User: The target is a secreted protein, with this sequence: MEKSDVKVKGSLCLTLKKEDGTVEVRRKDNIIVAGGFDFICQQIAGTPANVMNAIALGTGTNTPVASQTALTAEVARQAATYSHTVGTQVFTLSATFNPGVATAAITEAGVFNSTTANSGTMLDRVVFSVINKGANDTLTAQFQFTLS

The starting minibinder is: SEITITAEVKDNKLIIYVERDGEEETVIYPISGLKKLTASAGKDDDLQFYIITKRAAEVINEAYSDISAETIRLKLIAGISNESLQLLYELLRQ

Backbone model:
Amino acid sequence: MEKSDVKVKGSLCLTLKKEDGTVEVRRKDNIIVAGGFDFICQQIAGTPANVMNAIALGTGTNTPVASQTALTAEVARQAATYSHTVGTQVFTLSATFNPGVATAAITEAGVFNSTTANSGTMLDRVVFSVINKGANDTLTAQFQFTLS
Amino acid sequence: SEITITAEVKDNKLIIYVERDGEEETVIYPISGLKKLTASAGKDDDLQFYIITKRAAEVINEAYSDISAETIRLKLIAGISNESLQLLYELLRQ
């Protein structure tokens, strides 16, 4: 029973607030990609890289697999806000995509250690049924990571 | 794979819960928006409900396009309790 195992689990919550007051919420679990685990190891005991600090959205639909290093069709990226309550095994990264940003048929999202489009190390990727962001919609993305 | 749809009326909102294959979607309509959506139906409860469920089914069908909007609408109808349906009609009349 008492072997210390550490697992990293991620989940995504997307909240789309439409101009007419309708709200759509999408929740789905994700996987940490191989490069994400390498990054974690590096940050613990290697030469540190920039922290995970950005959320990207895209329109790619291919199934997440551990070997992937980027979104398939990134369309927007925003700096993310870190949150963690001391004493818990949970942290979150959140970003808001305002009106006029990411106007697209959003199907994928991921966490990166760079705010520069199509760059940096990807921690995780999730693919989900389309959420259509219109030009006047606000989309908030929150990734939650649980160490257990 | 099957889609599960339930709905409730709470806090002046119609809240629709959709689940399929570990993915969850919630669609939330403030009653004020539903009043605008159904304005052309006047006080015809059946027509109001048809307009609302048709719009909601179209929204859900955008995410789950392999399931027809009519199938989604029927599942939504089956997933709302009589209590919530009556509360919806009461709130729309105000």
């Amino acid at each position: 029973m008492e072997k210390s195992d550490v697992k990293v689990k991620g989940s995504l919550c997307l909240t789309l607030k439409k101009e007419d007051g309708t709200v759509e919420v999408r929740r789905k679990d994700n996987i940490i990609v191989a490069g994400g685990f390498d990054f974690i190891c590096q940050q613990i005991a290697g030469t540190p890289a920039n922290v995970m600090n950005a959320i990207a959205l895209g329109t790619g639909t291919n199934t997440p697999v551990a070997s992937q290093t980027a979104l398939t069709a990134e369309v927007a990226r925003q700096a993310a806000t870190y949150s963690h309550t001391v004493g818990t095994q949970v942290f979150t990264l959140s970003a808001t995509f305002n009106p006029g940003v990411a106007t697209a048929a959003i199907t994928e999202a991921g966490v990166f250690n760079s705010t520069t489009a199509n760059s940096g190390t990807m921690l995780d990727r999730v693919v989900f049924s389309v959420i259509n962001k219109g030009a006047n919609d606000t989309l908030t993305a929150q990734f939650q990571f649980t160490l257990s | 794979s099957e889609i599960t749809i339930t709905a409730e009326v709470k806090d002046n909102k119609l809240i629709i819960y959709v689940e399929r294959d570990g993915e969850e979607e919630t669609v939330i309509y403030p009653i004020s928006g539903l009043k605008k959506l159904t304005a052309s139906a006047g006080k015809d409860d059946d027509l109001q409900f048809y307009i609302i469920t048709k719009r909601a089914a179209e929204v859900i069908n955008e995410a789950y396009s392999d399931i027809s909007a009519e199938t989604i609408r029927l599942k939504l109808i089956a997933g709302i309790s009589n209590e919530s349906l009556q509360l919806l009609y009461e709130l729309l009349r105000q």

Expert: All the structures and binding effects discussed here are computed predictions, not laboratory measurements.

User: The first round is V27Y, in the binder's third strand, where valine rests against target E24. What happens?

Expert: Computed binding goes down sharply. The tyrosine still meets target E24 and adds a hydrogen bond to target R26, but R26 loses its salt bridge with binder E25 and its packing with binder E23. The large ring may disturb how its neighbors hold that arginine. The starting design stays.

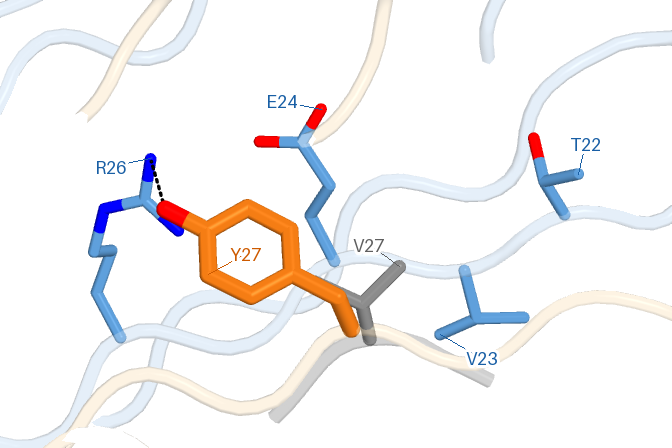
V27Y near target E24 and R26, with the old side chain in gray, the new one in orange and target residues in blue. The close-ups each come from a single predicted structure, whose polar contacts are dashed; only those that persist from model to model count as bonds in the text.

User: What about G33Y? This glycine in the binder's first helix has no lasting contact with the target.

Expert: The calculation strongly disfavors it, and the binder can no longer be placed reliably. With no trustworthy contacts to inspect, the cause is unclear, and the result speaks only for tyrosine in this particular sequence.

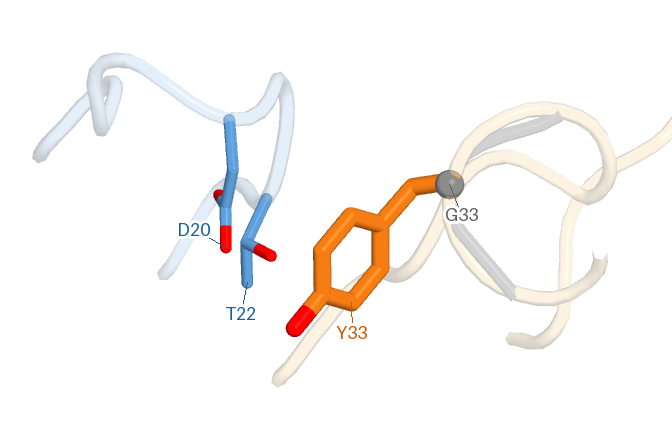
G33Y laid onto the earlier design's pose, near target D20 and T22.

User: Binder E24, in the third strand, pairs its backbone with that of target R27. How does E24R fare?

Expert: It is predicted to be very harmful. The new arginine only grazes target R27, while binder P30 and Y64 lose their contacts with target G21 and S129, respectively. Placing one positive charge beside another plausibly loosens the strand pairing.

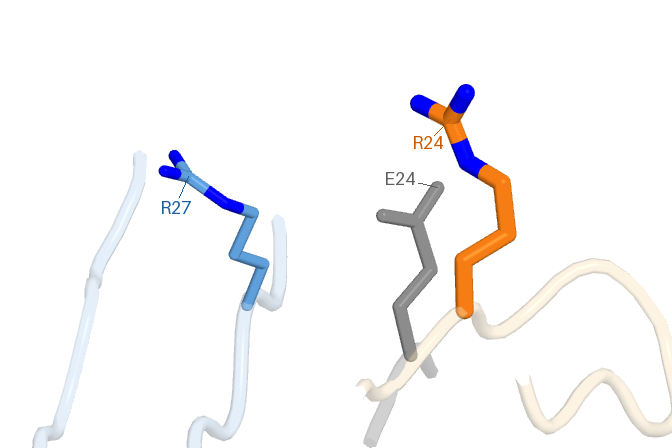
E24R beside target R27.

User: Next is A63L/Y64Q. Binder A63, in the second helix, hydrogen-bonds through its backbone to target S129, and the loop residue Y64 leans on that same serine.

Expert: Computed binding drops steeply. Neither new residue keeps a steady hold on the target, and binder E23 stops packing against target R26. The fit around S129 seems to suffer, though either swap could be responsible.

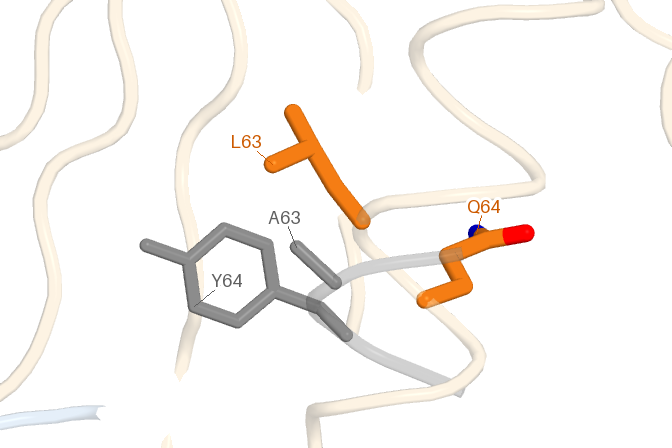
A63L/Y64Q with the old binder laid onto the new pose and no target residue near enough to draw.

User: And Y29T? The binder's tyrosine, in the third strand, lies against target T22.

Expert: This swap is predicted to be helpful, and the variant becomes the best design so far. The threonine only brushes target T22, so the contacts do not explain the gain. One possibility is that its small, beta-branched side chain suits the strand while taking up less room.

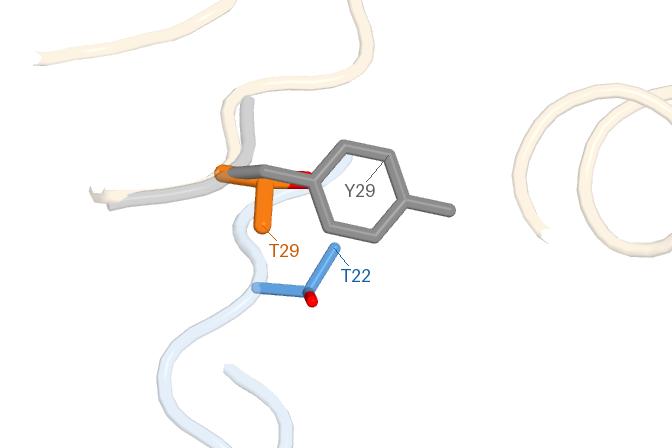
Y29T beside target T22.

User: With Y29T carried forward, what does E23D/Y64F do? Binder E23 nestles among target R26, K28, F128 and S129, forming a salt bridge with R26 and hydrogen bonds with S129. Binder Y64 also touches S129.

Expert: The pair is heavily disfavored by the calculation, and no dependable bound arrangement emerges. Aspartate keeps the charge but is one carbon shorter, so it may not reach all of glutamate's partners. The tyrosine's hydroxyl disappears too, so the blame cannot be assigned.

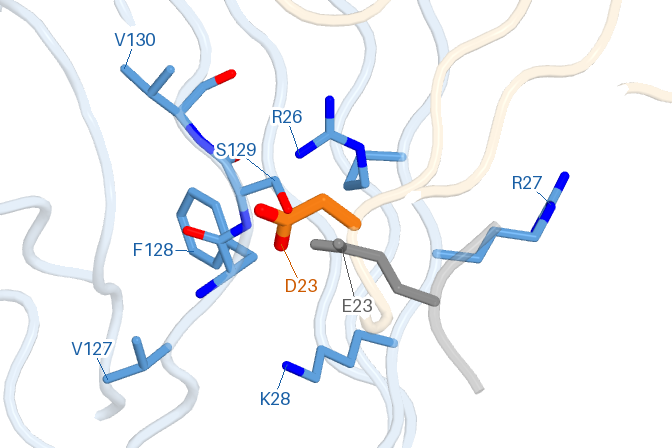
E23D laid onto the earlier design's pose, near target R26, K28, F128 and S129.

User: Binder T26 shares a backbone hydrogen bond with target V25. What comes of T26I?

Expert: Computed binding goes far down, and the binder's position becomes uncertain. Isoleucine normally suits a strand and can make the same backbone bond, so the contacts offer no clear explanation for the loss in this background.

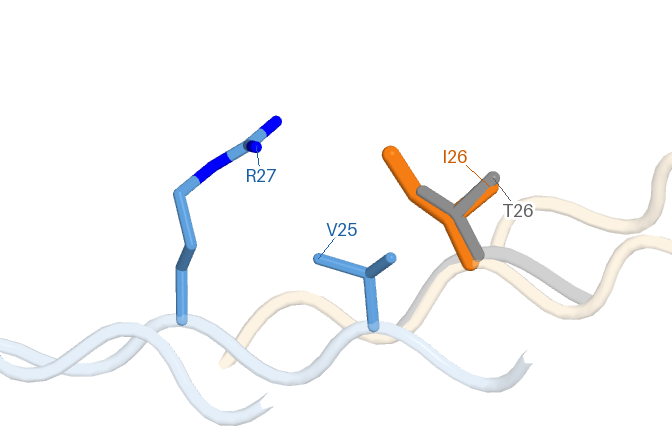
T26I near target V25 and R27.

User: How about E23D/R55N? Binder E23 spans target R26, K28, F128 and S129, while binder R55, in the second helix, just skims target D20.

Expert: Together they are predicted to be very harmful, leaving no convincing model of the complex. Seeing E23D in another poor pair raises the suspicion that side-chain length matters there, although R55N may contribute.

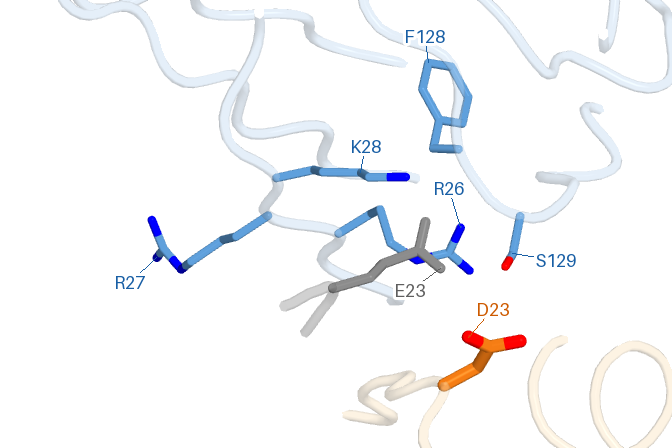
E23D laid onto the earlier design's pose, with target R26, K28, F128 and S129.

User: Binder E62, in the second helix, sits near the similarly charged target E24. What is the effect of E62Q?

Expert: Computed binding goes down, though less drastically than in the previous round. The glutamine makes only glancing contact with target V130 and N132. Removing a possible repulsion brings no net benefit here, and the reason is not evident from the contacts.

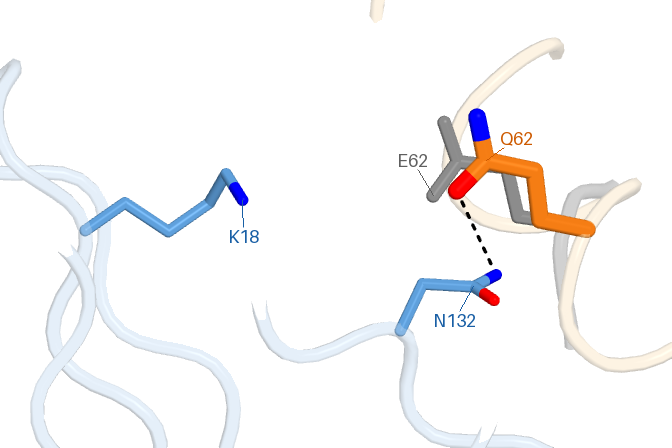
E62Q near target K18 and N132.

User: What about E25P? Binder E25 lies against target R26 and forms a salt bridge with it, but is also close to the negative target E24.

Expert: The calculation strongly disfavors it and cannot settle on a binding position. Proline lacks a backbone NH and restricts the chain's shape, so it probably distorts the strand that pairs with the target. The Y29T variant remains the best design so far.

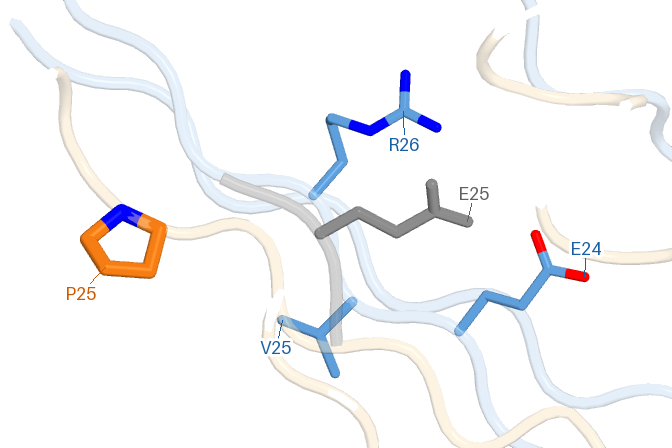
E25P laid onto the earlier design's pose, opposite target E24, V25 and R26.

User: Then comes E25S/G33Y. Binder E25 has those same neighbors, target E24 and R26, and binder G33 has no stable partner.

Expert: Computed binding goes up sharply, making this the best design so far, with both swaps joining Y29T. Binder S25 hydrogen-bonds to target R26, Y33 lies against target D20 and T22, and binder T29 and P30 now also pack against T22. Binder E23 gives up its salt bridge to target R26, and binder V59 its contact with target E24.

Serine may ease the repulsion from target E24 while still holding the arginine, and the tyrosine may tighten the far end of the interface. Neither can take sole credit. G33Y alone is disfavored in the starting design, which has E25 and Y29, so its effect seems to depend on its surroundings.

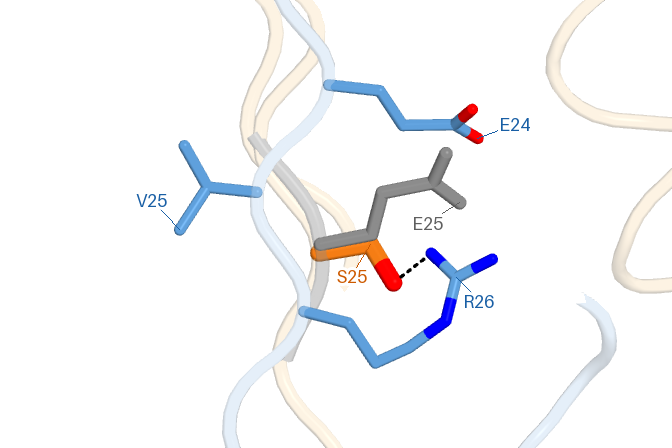
E25S opposite target E24, V25 and R26.

User: On that design, what does E23K/E24D do? Binder E23 touches target R26, K28 and F128 and hydrogen-bonds to S129, while binder E24 pairs with the backbone of target R27.

Expert: It is predicted to be very harmful, and the modelled complex becomes unreliable. Lysine would bring a positive charge toward target R26 and K28, and aspartate is a poor strand former. Either could account for the loss.

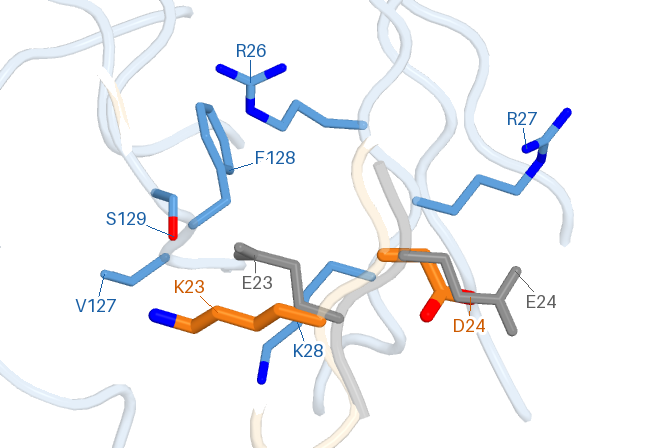
E23K/E24D near target R26, R27, K28 and S129.

User: And E24I alone, at the binder position whose backbone bonds to target R27?

Expert: Computed binding falls a long way, with no well-defined placement of the binder. Isoleucine favors strands, so that tendency is apparently not enough. The glutamate's negative charge may matter beside the target's arginine.

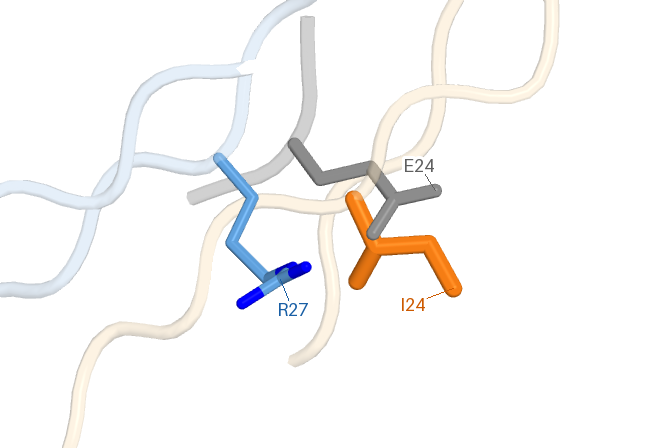
E24I beside target R27.

User: Binder Y33 rests on target D20 and T22. How does Y33R compare?

Expert: It is predicted to be harmless, with about the same result, so the tyrosine stays. The arginine packs against target D20 and forms a salt bridge with it, while binder T29 and P30 lose their packing with target T22. The new charge pair may roughly offset that loss.

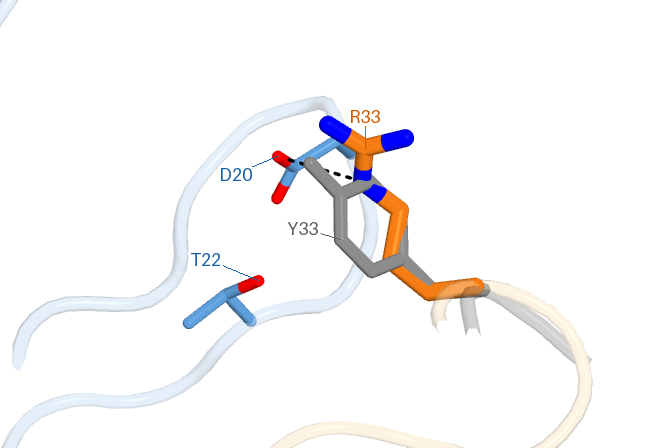
Y33R near target D20 and T22.

User: What does E23D/Y64F do in the current background? Binder E23 still reaches target R26, K28, F128 and S129, and binder Y64 still meets S129.

Expert: Once more, the calculation strongly disfavors the pair. The aspartate forms a salt bridge with target K28 but lacks glutamate's packing and its hydrogen bonds to S129, and the phenylalanine hardly reaches that serine. This suggests that charge alone cannot replace the fit, though the two swaps remain entangled.

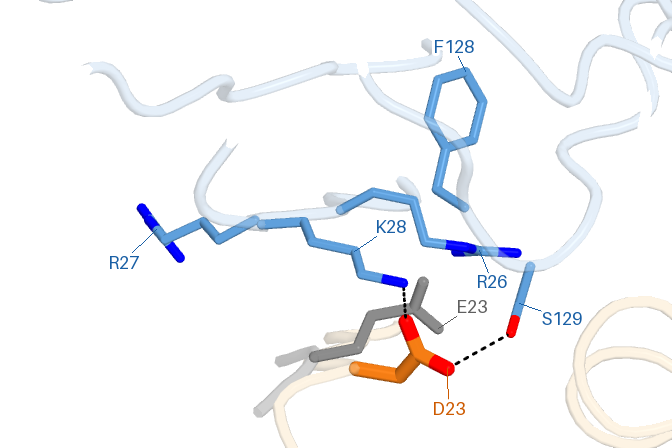
E23D near target R26, K28, F128 and S129.

User: What about E24V, where the binder's glutamate pairs backbone to backbone with target R27?

Expert: Computed binding goes down steeply, and no credible docking results. Valine, like isoleucine and arginine, removes the negative charge, which supports the idea that this position contributes more than its backbone.

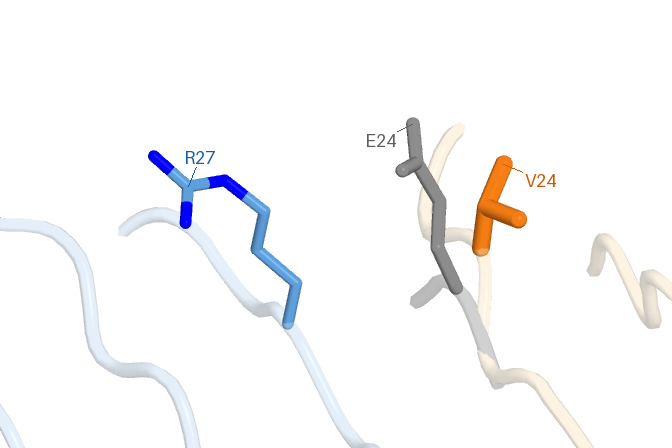
E24V beside target R27.

User: And E23K/E62D? Binder E23 sits among target R26, K28, F128 and S129, while binder E62 now only grazes target V130 and N132.

Expert: This combination is predicted to be very harmful and leaves the binding position unresolved. Charge reversal next to target R26 and K28 is the likelier cause, but neither swap is examined alone.

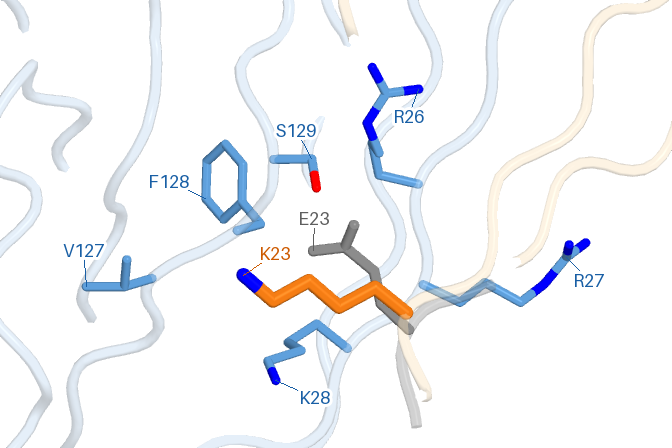
E23K near target R26, K28, F128 and S129.

User: How does T26I/Y33A fare? Binder T26 bonds to the backbone of target V25, and binder Y33 covers target D20 and T22.

Expert: Computed binding is essentially unchanged, so the best design so far stands. The isoleucine keeps the backbone bond and also packs against target V25, the alanine scarcely meets target D20, and binder E24 gains a salt bridge with target R27. These gains may compensate for the missing ring. Given its earlier result alone, T26I also appears to depend on context.

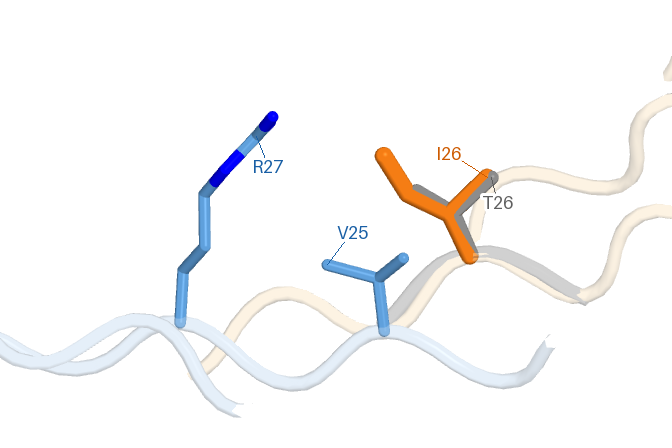
T26I beside target V25 and R27.

User: Which design is best overall, and what does this target want from a binder?

Expert: The best is E25S/Y29T/G33Y, which has a confidently modelled interface and is predicted to bind far better than the start. Its sequence is: SEITITAEVKDNKLIIYVERDGEESTVITPISYLKKLTASAGKDDDLQFYIITKRAAEVINEAYSDISAETIRLKLIAGISNESLQLLYELLRQ

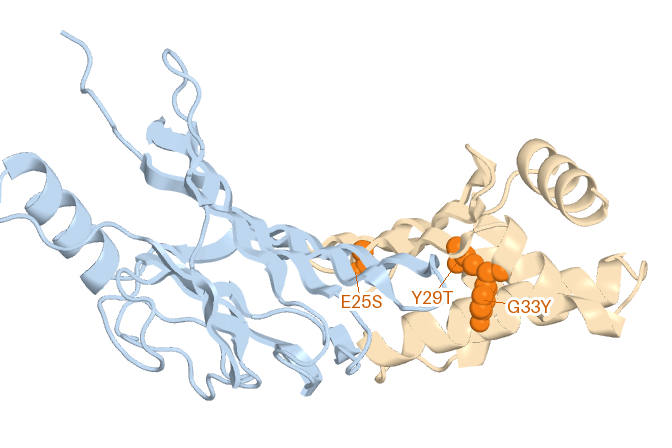
The whole final complex, with the target in pale blue, the binder in pale orange and side chains that differ from the start as orange spheres.

The predictions favor a binder strand running along the target's strand, with the backbones of binder positions 24, 26 and 28 paired to target R27, V25 and V23. At one end, they favor glutamate at binder 23, long enough to reach target R26, K28, F128 and S129, and another glutamate at 24 beside target R27. Binder Y64 adds support at target S129.

In the middle, the favored combination has small polar side chains: serine at binder 25, facing target R26, and threonine at 29, facing target T22. At the other end, binder P30 meets target G21 and T22. Binder 33 is more permissive once S25 and T29 are present, accepting either a tyrosine that packs against target D20 or an arginine that pairs with its charge.

The predictions argue against proline at binder 25, tyrosine at 27, glutamine at 62, and arginine or a branched hydrophobic residue at 24. Shortening or reversing the charge of binder E23, or replacing A63 and Y64, is also disfavored, though only paired swaps show this. Changes at binder 26 and 33 are best judged together with the rest of the sequence.